Target, a type II toxin-antitoxin system PemK/MazF family toxin from Eggerthellaceae: MTASPEPLEVWLCRFRFLDAPEVKKVRPAVILEADEGALVAVAVKVTSHAPRDEPGEFEVADLVRAGLLRRSTVRCSQAIEMPFNDLIRRIGELAPADAAKLADGIREAGIARDA

Starting nanobody, numbered sequentially along the chain: QVQLQESGGGLVQPGGSLRLSCAASGFTFSKHFMYWVRQAPEKGLEWVSTITRAGFIIYYKDSVKGRFTVSRDNAKNTLYLQMNSLKPEDAAQYYCATYSVEDGERVLYRGQGTQVTVSS

The two are predicted to dock like this:
């Protein structure tokens, strides 16, 4: 069995949507942290739309390393808790420059830091 | 055995502040996501906030965003909730919580809770 998801990895994930809760769509997401004991991860959504004027949205520069096929935006403001059962497979990881943008985006979206 | 003990609740006027604490033991606190949940008499259990292992990812129920701040001290095995600008609708029993998998099933663990009362 492969190891659990690791931070900065890009995975294909099943998402449920409020307007169609019985329909799960497969979309990429960037893993932020995982709780292996609870079998849950927190991830941020990846979309093919251009960045909106919101904190923590950025375009992925190195699409190949991330396993992404087209122009992609990471939405740090849309963190989602995902059970491991909804993580389908690893498709890549963020390159260091994109990881730096992710770190900035998470900081901008957070209210508090570790004491 | 997971043990969680909340404290710091009390009676405050609208607009007041309280700081809740949660002492954790019986598990590796630093490896778990932690949660604050609450329960008012007329409602079921309501999620309030999530904080990940190192506290890099924090998110809140919309109605408390900007007023509540969750934090953790992994060296002290303690979770905190700073509550500012309290409203009557925030009155509830507050619990710190975490999940663990038991026999293939996610089980929610919480303490006995601490009461927050907001009255004019």
């Amino acid at each position: 069995m492969t190891a659990s998801p690791e931070p900065l990895e890009v995975w294909l994930c099943r998402f449920r949507f409020l307007d169609a809760p019985e329909v799960k769509k497969v979309r990429p997401a960037v893993i932020l942290e995982a709780d292996e004991g609870a079998l849950v991860a927190v991830a941020v959504k990846v979309t093919s739309h251009a960045p909106r004027d919101e904190p923590g949205e950025f375009e992925v520069a190195d699409l190949v390393r991330a396993g992404l096929l087209r122009r992609s935006t990471v939405r740090c403001s849309q963190a989602i808790e995902m059970p491991f059962n909804d993580l389908i497979r690893r498709i890549g990881e963020l390159a260091p420059a994109d990881a730096a943008k992710l770190a900035d985006g998470i900081r901008e979206a957070g209210i508090a830091r570790d004491a | 055995q997971v043990q969680l003990q909340e404290s710091g609740g009390g009676l405050v006027q609208p607009g007041g502040s309280l700081r809740l604490s949660c002492a954790a033991s019986g598990f590796t606190f630093s490896k778990h996501f932690m949660y604050w949940v609450r329960q008012a008499p007329e409602k079921g259990l309501e999620w309030v906030s999530t904080i990940t292992r190192a506290g890099f990812i924090i998110y809140y129920k919309d109605s408390v965003k900007g007023r509540f701040t969750v934090s953790r001290d992994n060296a002290k095995n303690t979770l905190y909730l700073q509550m500012n600008s309290l409203k009557p609708e925030d009155a509830a029993q507050y619990y710190c919580a975490t999940y663990s998998v038991e026999d293939g099933e996610r089980v929610l663990y919480r303490g006995q809770g601490t009461q927050v009362t907001v009255s004019s």

All structures, and the binding outcomes drawn from them, were computed rather than measured.

## Design 1: Y99T

Y99, in the binder's CDR3, only grazed target A38. With Y99T, predicted binding rose, and this design became the parent sequence. The smaller threonine made the same marginal contact, so the contacts did not explain the gain.

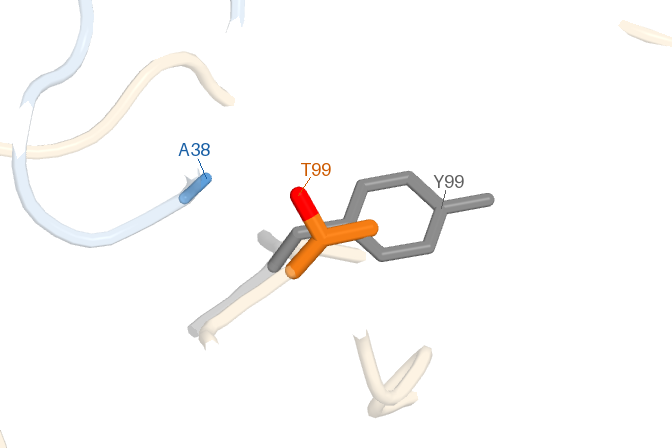
Y99T beside target A38, with the old side chain in gray, the new one in orange and the target in blue. Throughout, dashed lines are the polar contacts of just the one model drawn; only those that persist from model to model count as bonds in the text.

## Design 2: R106Y

R106 in CDR3 formed a salt bridge with target E81, lay against V40 and hydrogen-bonded to the A38 backbone. R106Y left the nanobody a far weaker predicted binder. It could not be placed reliably on the target, possibly because a neutral ring cannot replace the charge pairing with E81.

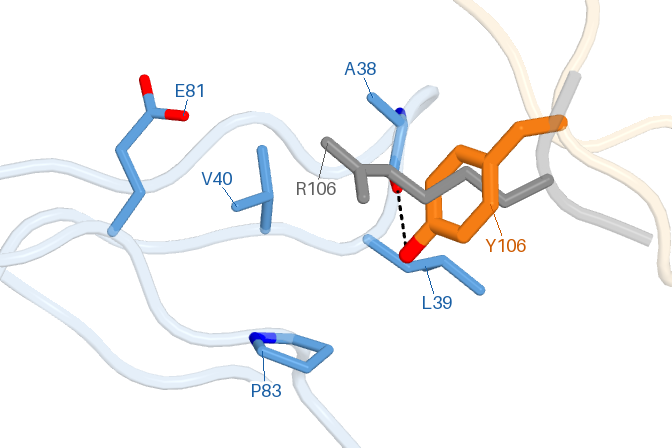
R106Y with target A38, L39, V40, E81 and P83.

## Design 3: F56I

F56 in CDR2 rested on target I106 and shared a backbone hydrogen bond with R113. Against the parent sequence, F56I was predicted to leave binding about unchanged, and it was not kept. Isoleucine retained the backbone bond but lost the I106 contact, suggesting that this packing contributed little.

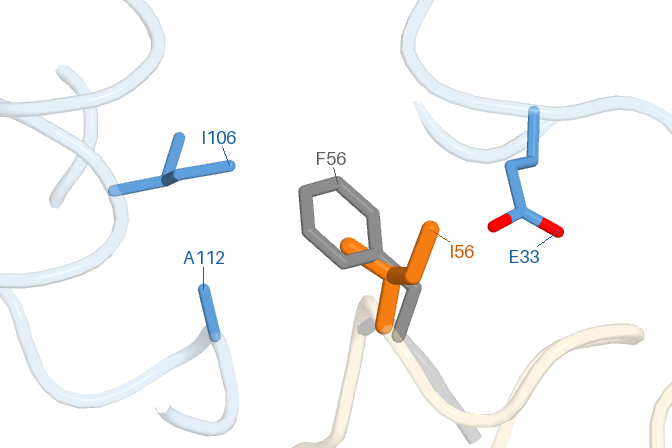
F56I with target E33, I106 and A112.

## Design 4: A54S

A54 in CDR2 made only light contact with target E33. The A54S variant performed on par with the parent sequence in the model, and alanine was retained. Serine added a backbone-mediated hydrogen bond with E33, which may only have repaid the cost of displacing water.

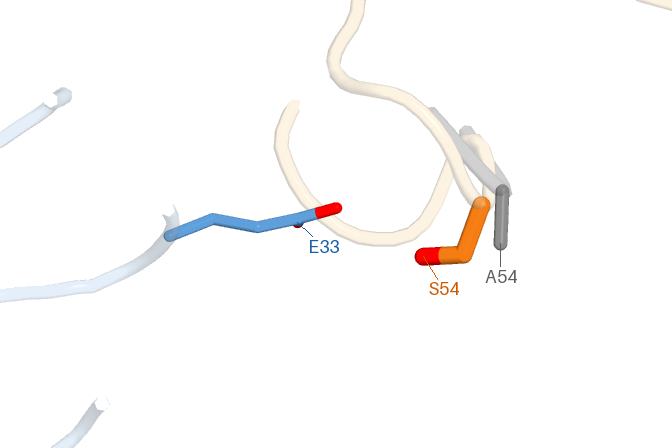
A54S beside target E33.

## Design 5: F33L

The binder's F33, in CDR1, packed against target E33, A34, D35, V40, A41 and V42 and made a backbone hydrogen bond with D35. With F33L, modelled binding dropped sharply. No reliable binding mode emerged. Leucine is also hydrophobic, but it probably could not cover these strand residues as the broad, flat ring did.

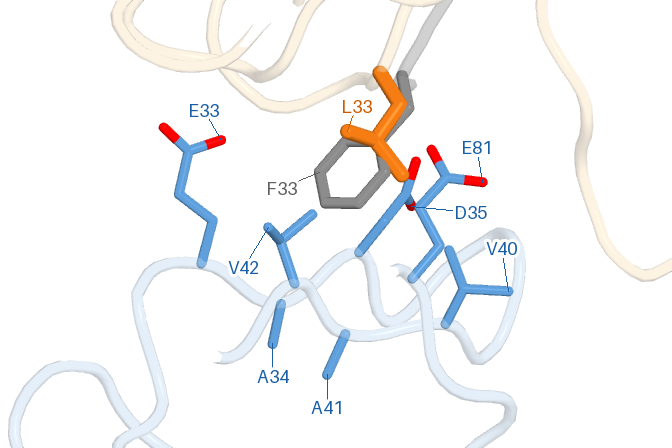
F33L with target E33 to D35, V40 to V42 and E81.

## Design 6: Y59W

Y59 in CDR2 lay against target V42 and I111. Y59W left the nanobody an equally good binder by prediction and was not carried forward. Tryptophan kept V42 and exchanged I111 for E81, while binder F56 lost its contact with target I106. The site appeared to accept a larger ring without rewarding it.

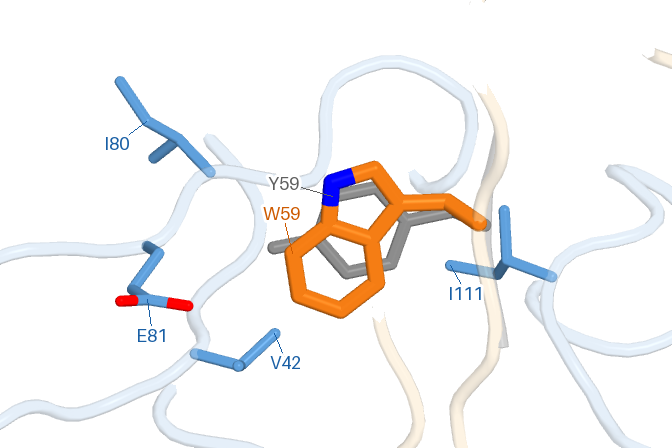
Y59W with target V42, I80, E81 and I111.

## Design 7: T52H

T52 in CDR2 both packed against target E33 and hydrogen-bonded to it. Relative to the parent sequence, T52H was predicted to give a far poorer binder. The complex could not be modelled with confidence. The imidazole ring was probably too bulky for a site where a small hydroxyl side chain had met the glutamate.

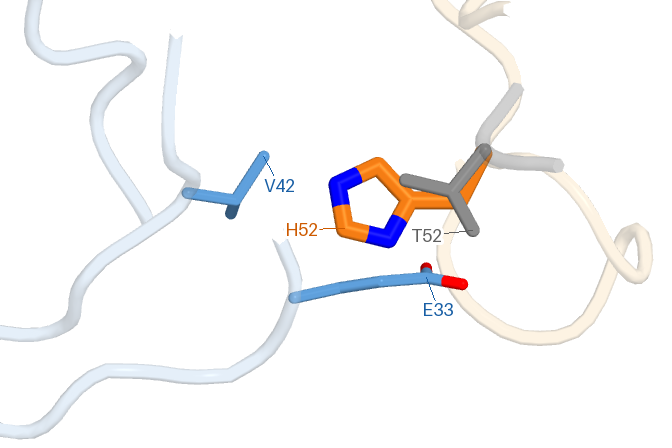
T52H with target E33 and V42.

## Design 8: I58F

I58 in CDR2 shared a backbone hydrogen bond with target I111 and packed against R113. The I58F variant outperformed the parent sequence in the model and replaced it, with Y99T retained. Phenylalanine kept both interactions and added packing against I111 and A112. Its ring probably covered more of this loop near the target's C-terminus.

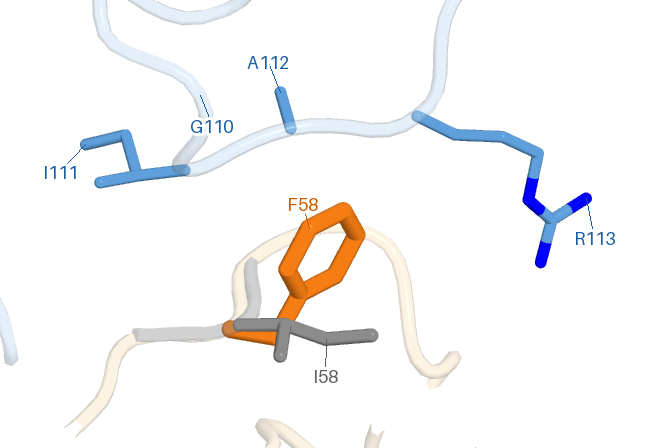
I58F with target G110, I111, A112 and R113.

## Design 9: T52V

T52V put a methyl group in place of the hydroxyl of binder T52, the residue hydrogen-bonded to target E33. Predicted binding dropped. Valine still packed against E33 but lost the hydrogen bond, and a new backbone bond between binder V70 and target R113 did not compensate. Because valine and threonine are nearly the same shape, the result pointed to the hydroxyl as the useful feature.

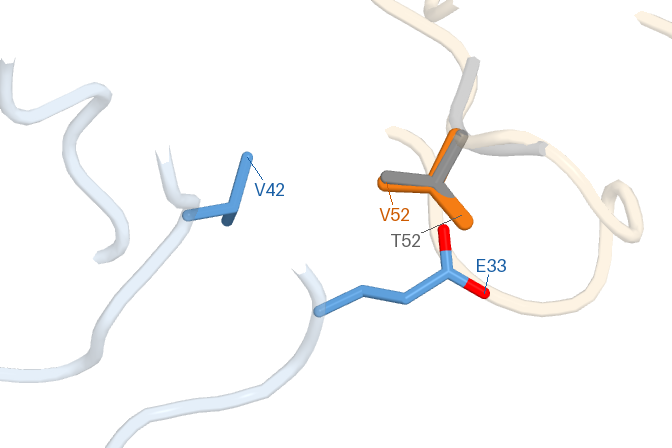
T52V with target E33 and V42.

## Design 10: F58K

Binder F58 lay along target I111, A112 and R113, with a backbone hydrogen bond to I111. F58K left the nanobody a weaker predicted binder. Lysine preserved the backbone bond but packed only against R113. Reduced coverage of the loop was a likely cause, and a positive charge beside the arginine may have added a penalty.

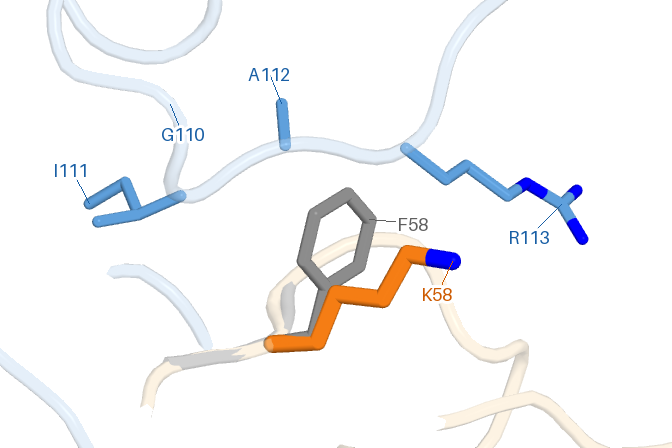
F58K with target G110, I111, A112 and R113.

## Design 11: V101W

V101 in CDR3 shared a backbone hydrogen bond with target G37 and packed against A38 and L39. Against the parent sequence, V101W was predicted to give a better binder, and the mutation was carried forward with Y99T and I58F. Tryptophan had the same partners as valine. It may have buried more of their nonpolar surface, although no new contact accounted for the gain.

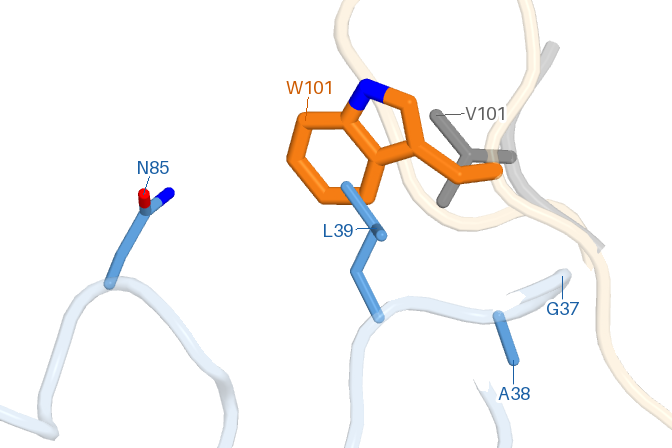
V101W with target G37, A38, L39 and N85.

## Design 12: F56A

In the new parent sequence, binder F56 touched target I106 and A112 and kept its backbone bond to R113. The F56A variant performed about as well in the model and was not adopted. Alanine only brushed target E33, I111, A112 and R113. As with F56I, the ring appeared dispensable despite its contacts.

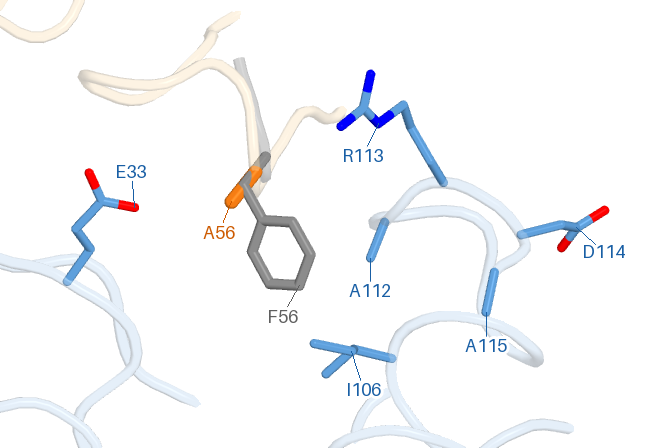
F56A with target E33, I106 and A112 to A115.

## Design 13: R106K

Binder R106 packed against target V40 and formed a salt bridge with E81. With R106K, predicted binding fell steeply. Lysine kept the positive charge, yet it lost the salt bridge and scarcely reached V40. Together with R106Y, this suggested that the site needed arginine's length and forked guanidinium group as well as its charge.

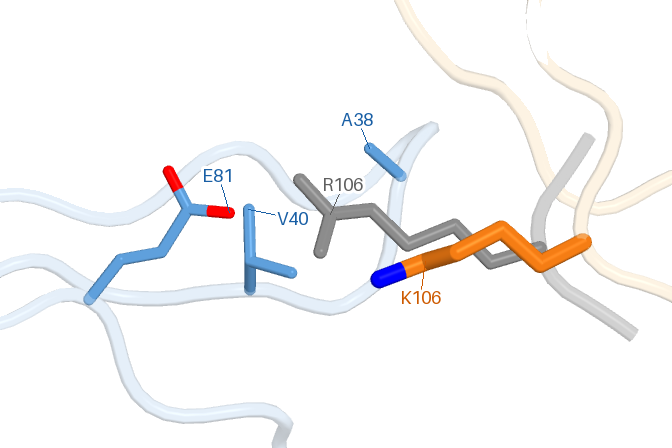
R106K with target A38, V40 and E81.

## Design 14: I57Q

I57 in CDR2 made a hydrophobic contact with target L32. I57Q left the nanobody a much weaker binder in the model. Glutamine found no consistent partner, and the nanobody shifted on the target. Binder H32 lost its contact with target G37, R53 its salt bridge with target E33, and F56 its contact with target A112. The nonpolar isoleucine had probably helped hold the binder in position.

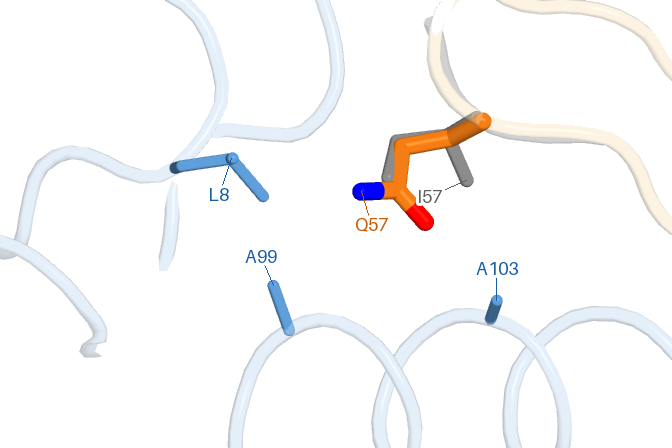
I57Q, with the old binder laid onto the new pose and target L8, A99 and A103 drawn.

## Design 15: T52I

T52I placed a larger, nonpolar side chain where binder T52 had hydrogen-bonded to target E33. Compared with the parent sequence, it was predicted to give a poorer binder. Isoleucine packed against target E33 and V42 without the hydrogen bond. Binder I57 gained contact with target I106, while F56 lost I106 and A112. As with valine, packing apparently could not substitute for the hydroxyl.

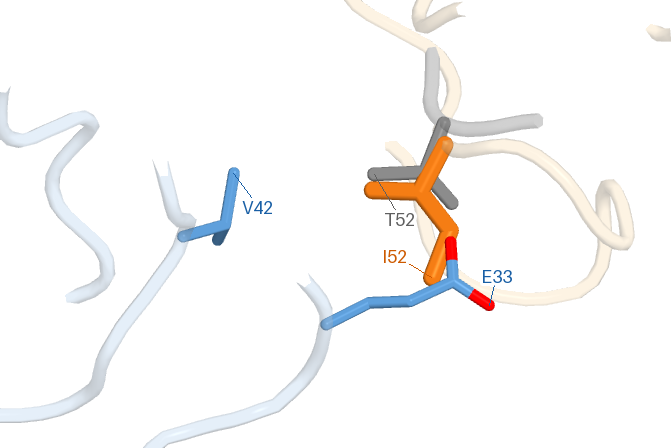
T52I with target E33 and V42.

## Design 16: I57L

I57L changed the branching of the binder side chain that rested on target L32. The variant performed worse than the parent sequence in the model. Leucine kept L32 and added A112, but binder F33 lost contact with target A41, and Y59 with target A79. Staying hydrophobic seemed to limit the cost relative to glutamine, while the altered shape may have disturbed packing elsewhere.

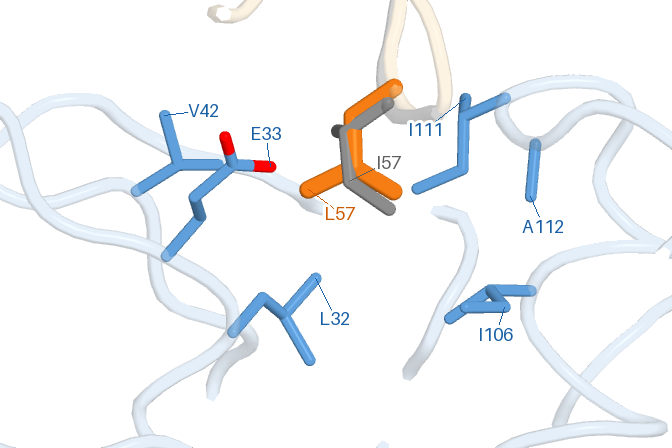
I57L with target L32, E33, V42, I106, I111 and A112.

## Design 17: Y59H

Binder Y59 packed against target V42 and A79 in the parent sequence. With Y59H, predicted binding dropped. Histidine kept only A79. Elsewhere, binder T52, F56 and F58 gained contacts with target V42, A115 and G110, respectively, while H32 lost target G37 and F56 lost I106 and A112. Since tryptophan had kept V42 and was tolerated, the smaller, more polar ring probably covered this patch too poorly.

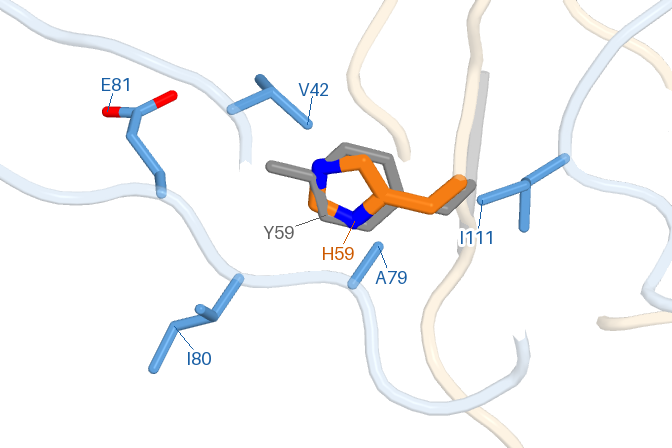
Y59H with target V42, A79, I80, E81 and I111.

## Final sequence and interface preferences

The best design was design 11, which combined Y99T, I58F and V101W. It was predicted to bind far better than the starting nanobody, and its interface was modelled with confidence.

Final sequence: QVQLQESGGGLVQPGGSLRLSCAASGFTFSKHFMYWVRQAPEKGLEWVSTITRAGFIFYYKDSVKGRFTVSRDNAKNTLYLQMNSLKPEDAAQYYCATTSWEDGERVLYRGQGTQVTVSS

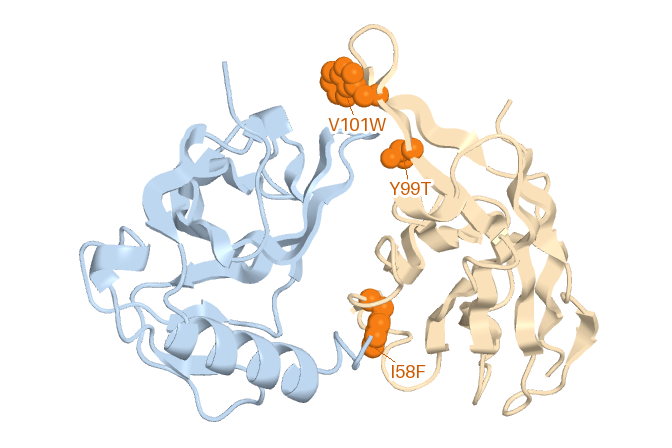
The whole final complex, with the target in pale blue, the binder in pale orange and the side chains changed by Y99T, I58F and V101W as orange spheres.

The predictions favored a binder anchored on the target's strands at four positions. These were a phenylalanine at 33 to cover target E33 to D35 and V40 to V42, a small hydroxyl-bearing threonine at 52 to hydrogen-bond with target E33, an isoleucine at 57 against target L32, and an arginine at 106 to pair with target E81. Binder R53 and Y35 also engaged these two glutamates, respectively, but were not varied.

Around these anchors, the predictions favored aromatic side chains where the binder's backbone paired with target loops: phenylalanine at 58 along I111 to R113, and tryptophan at 101 beside G37 to L39. Binder position 59 suited a large aromatic ring that reached target V42, and threonine was preferred to tyrosine at 99 for reasons that remained unclear. Positions 54 and 56 tolerated the mutations tried.

The predictions argued against bulk or loss of the hydroxyl at binder position 52, smaller side chains at 33 or 59, a polar residue at 57 and a lysine at 58. Even the conservative mutations R106K and I57L lowered predicted binding, suggesting that this target selects for side-chain shape and reach as well as charge and hydrophobicity.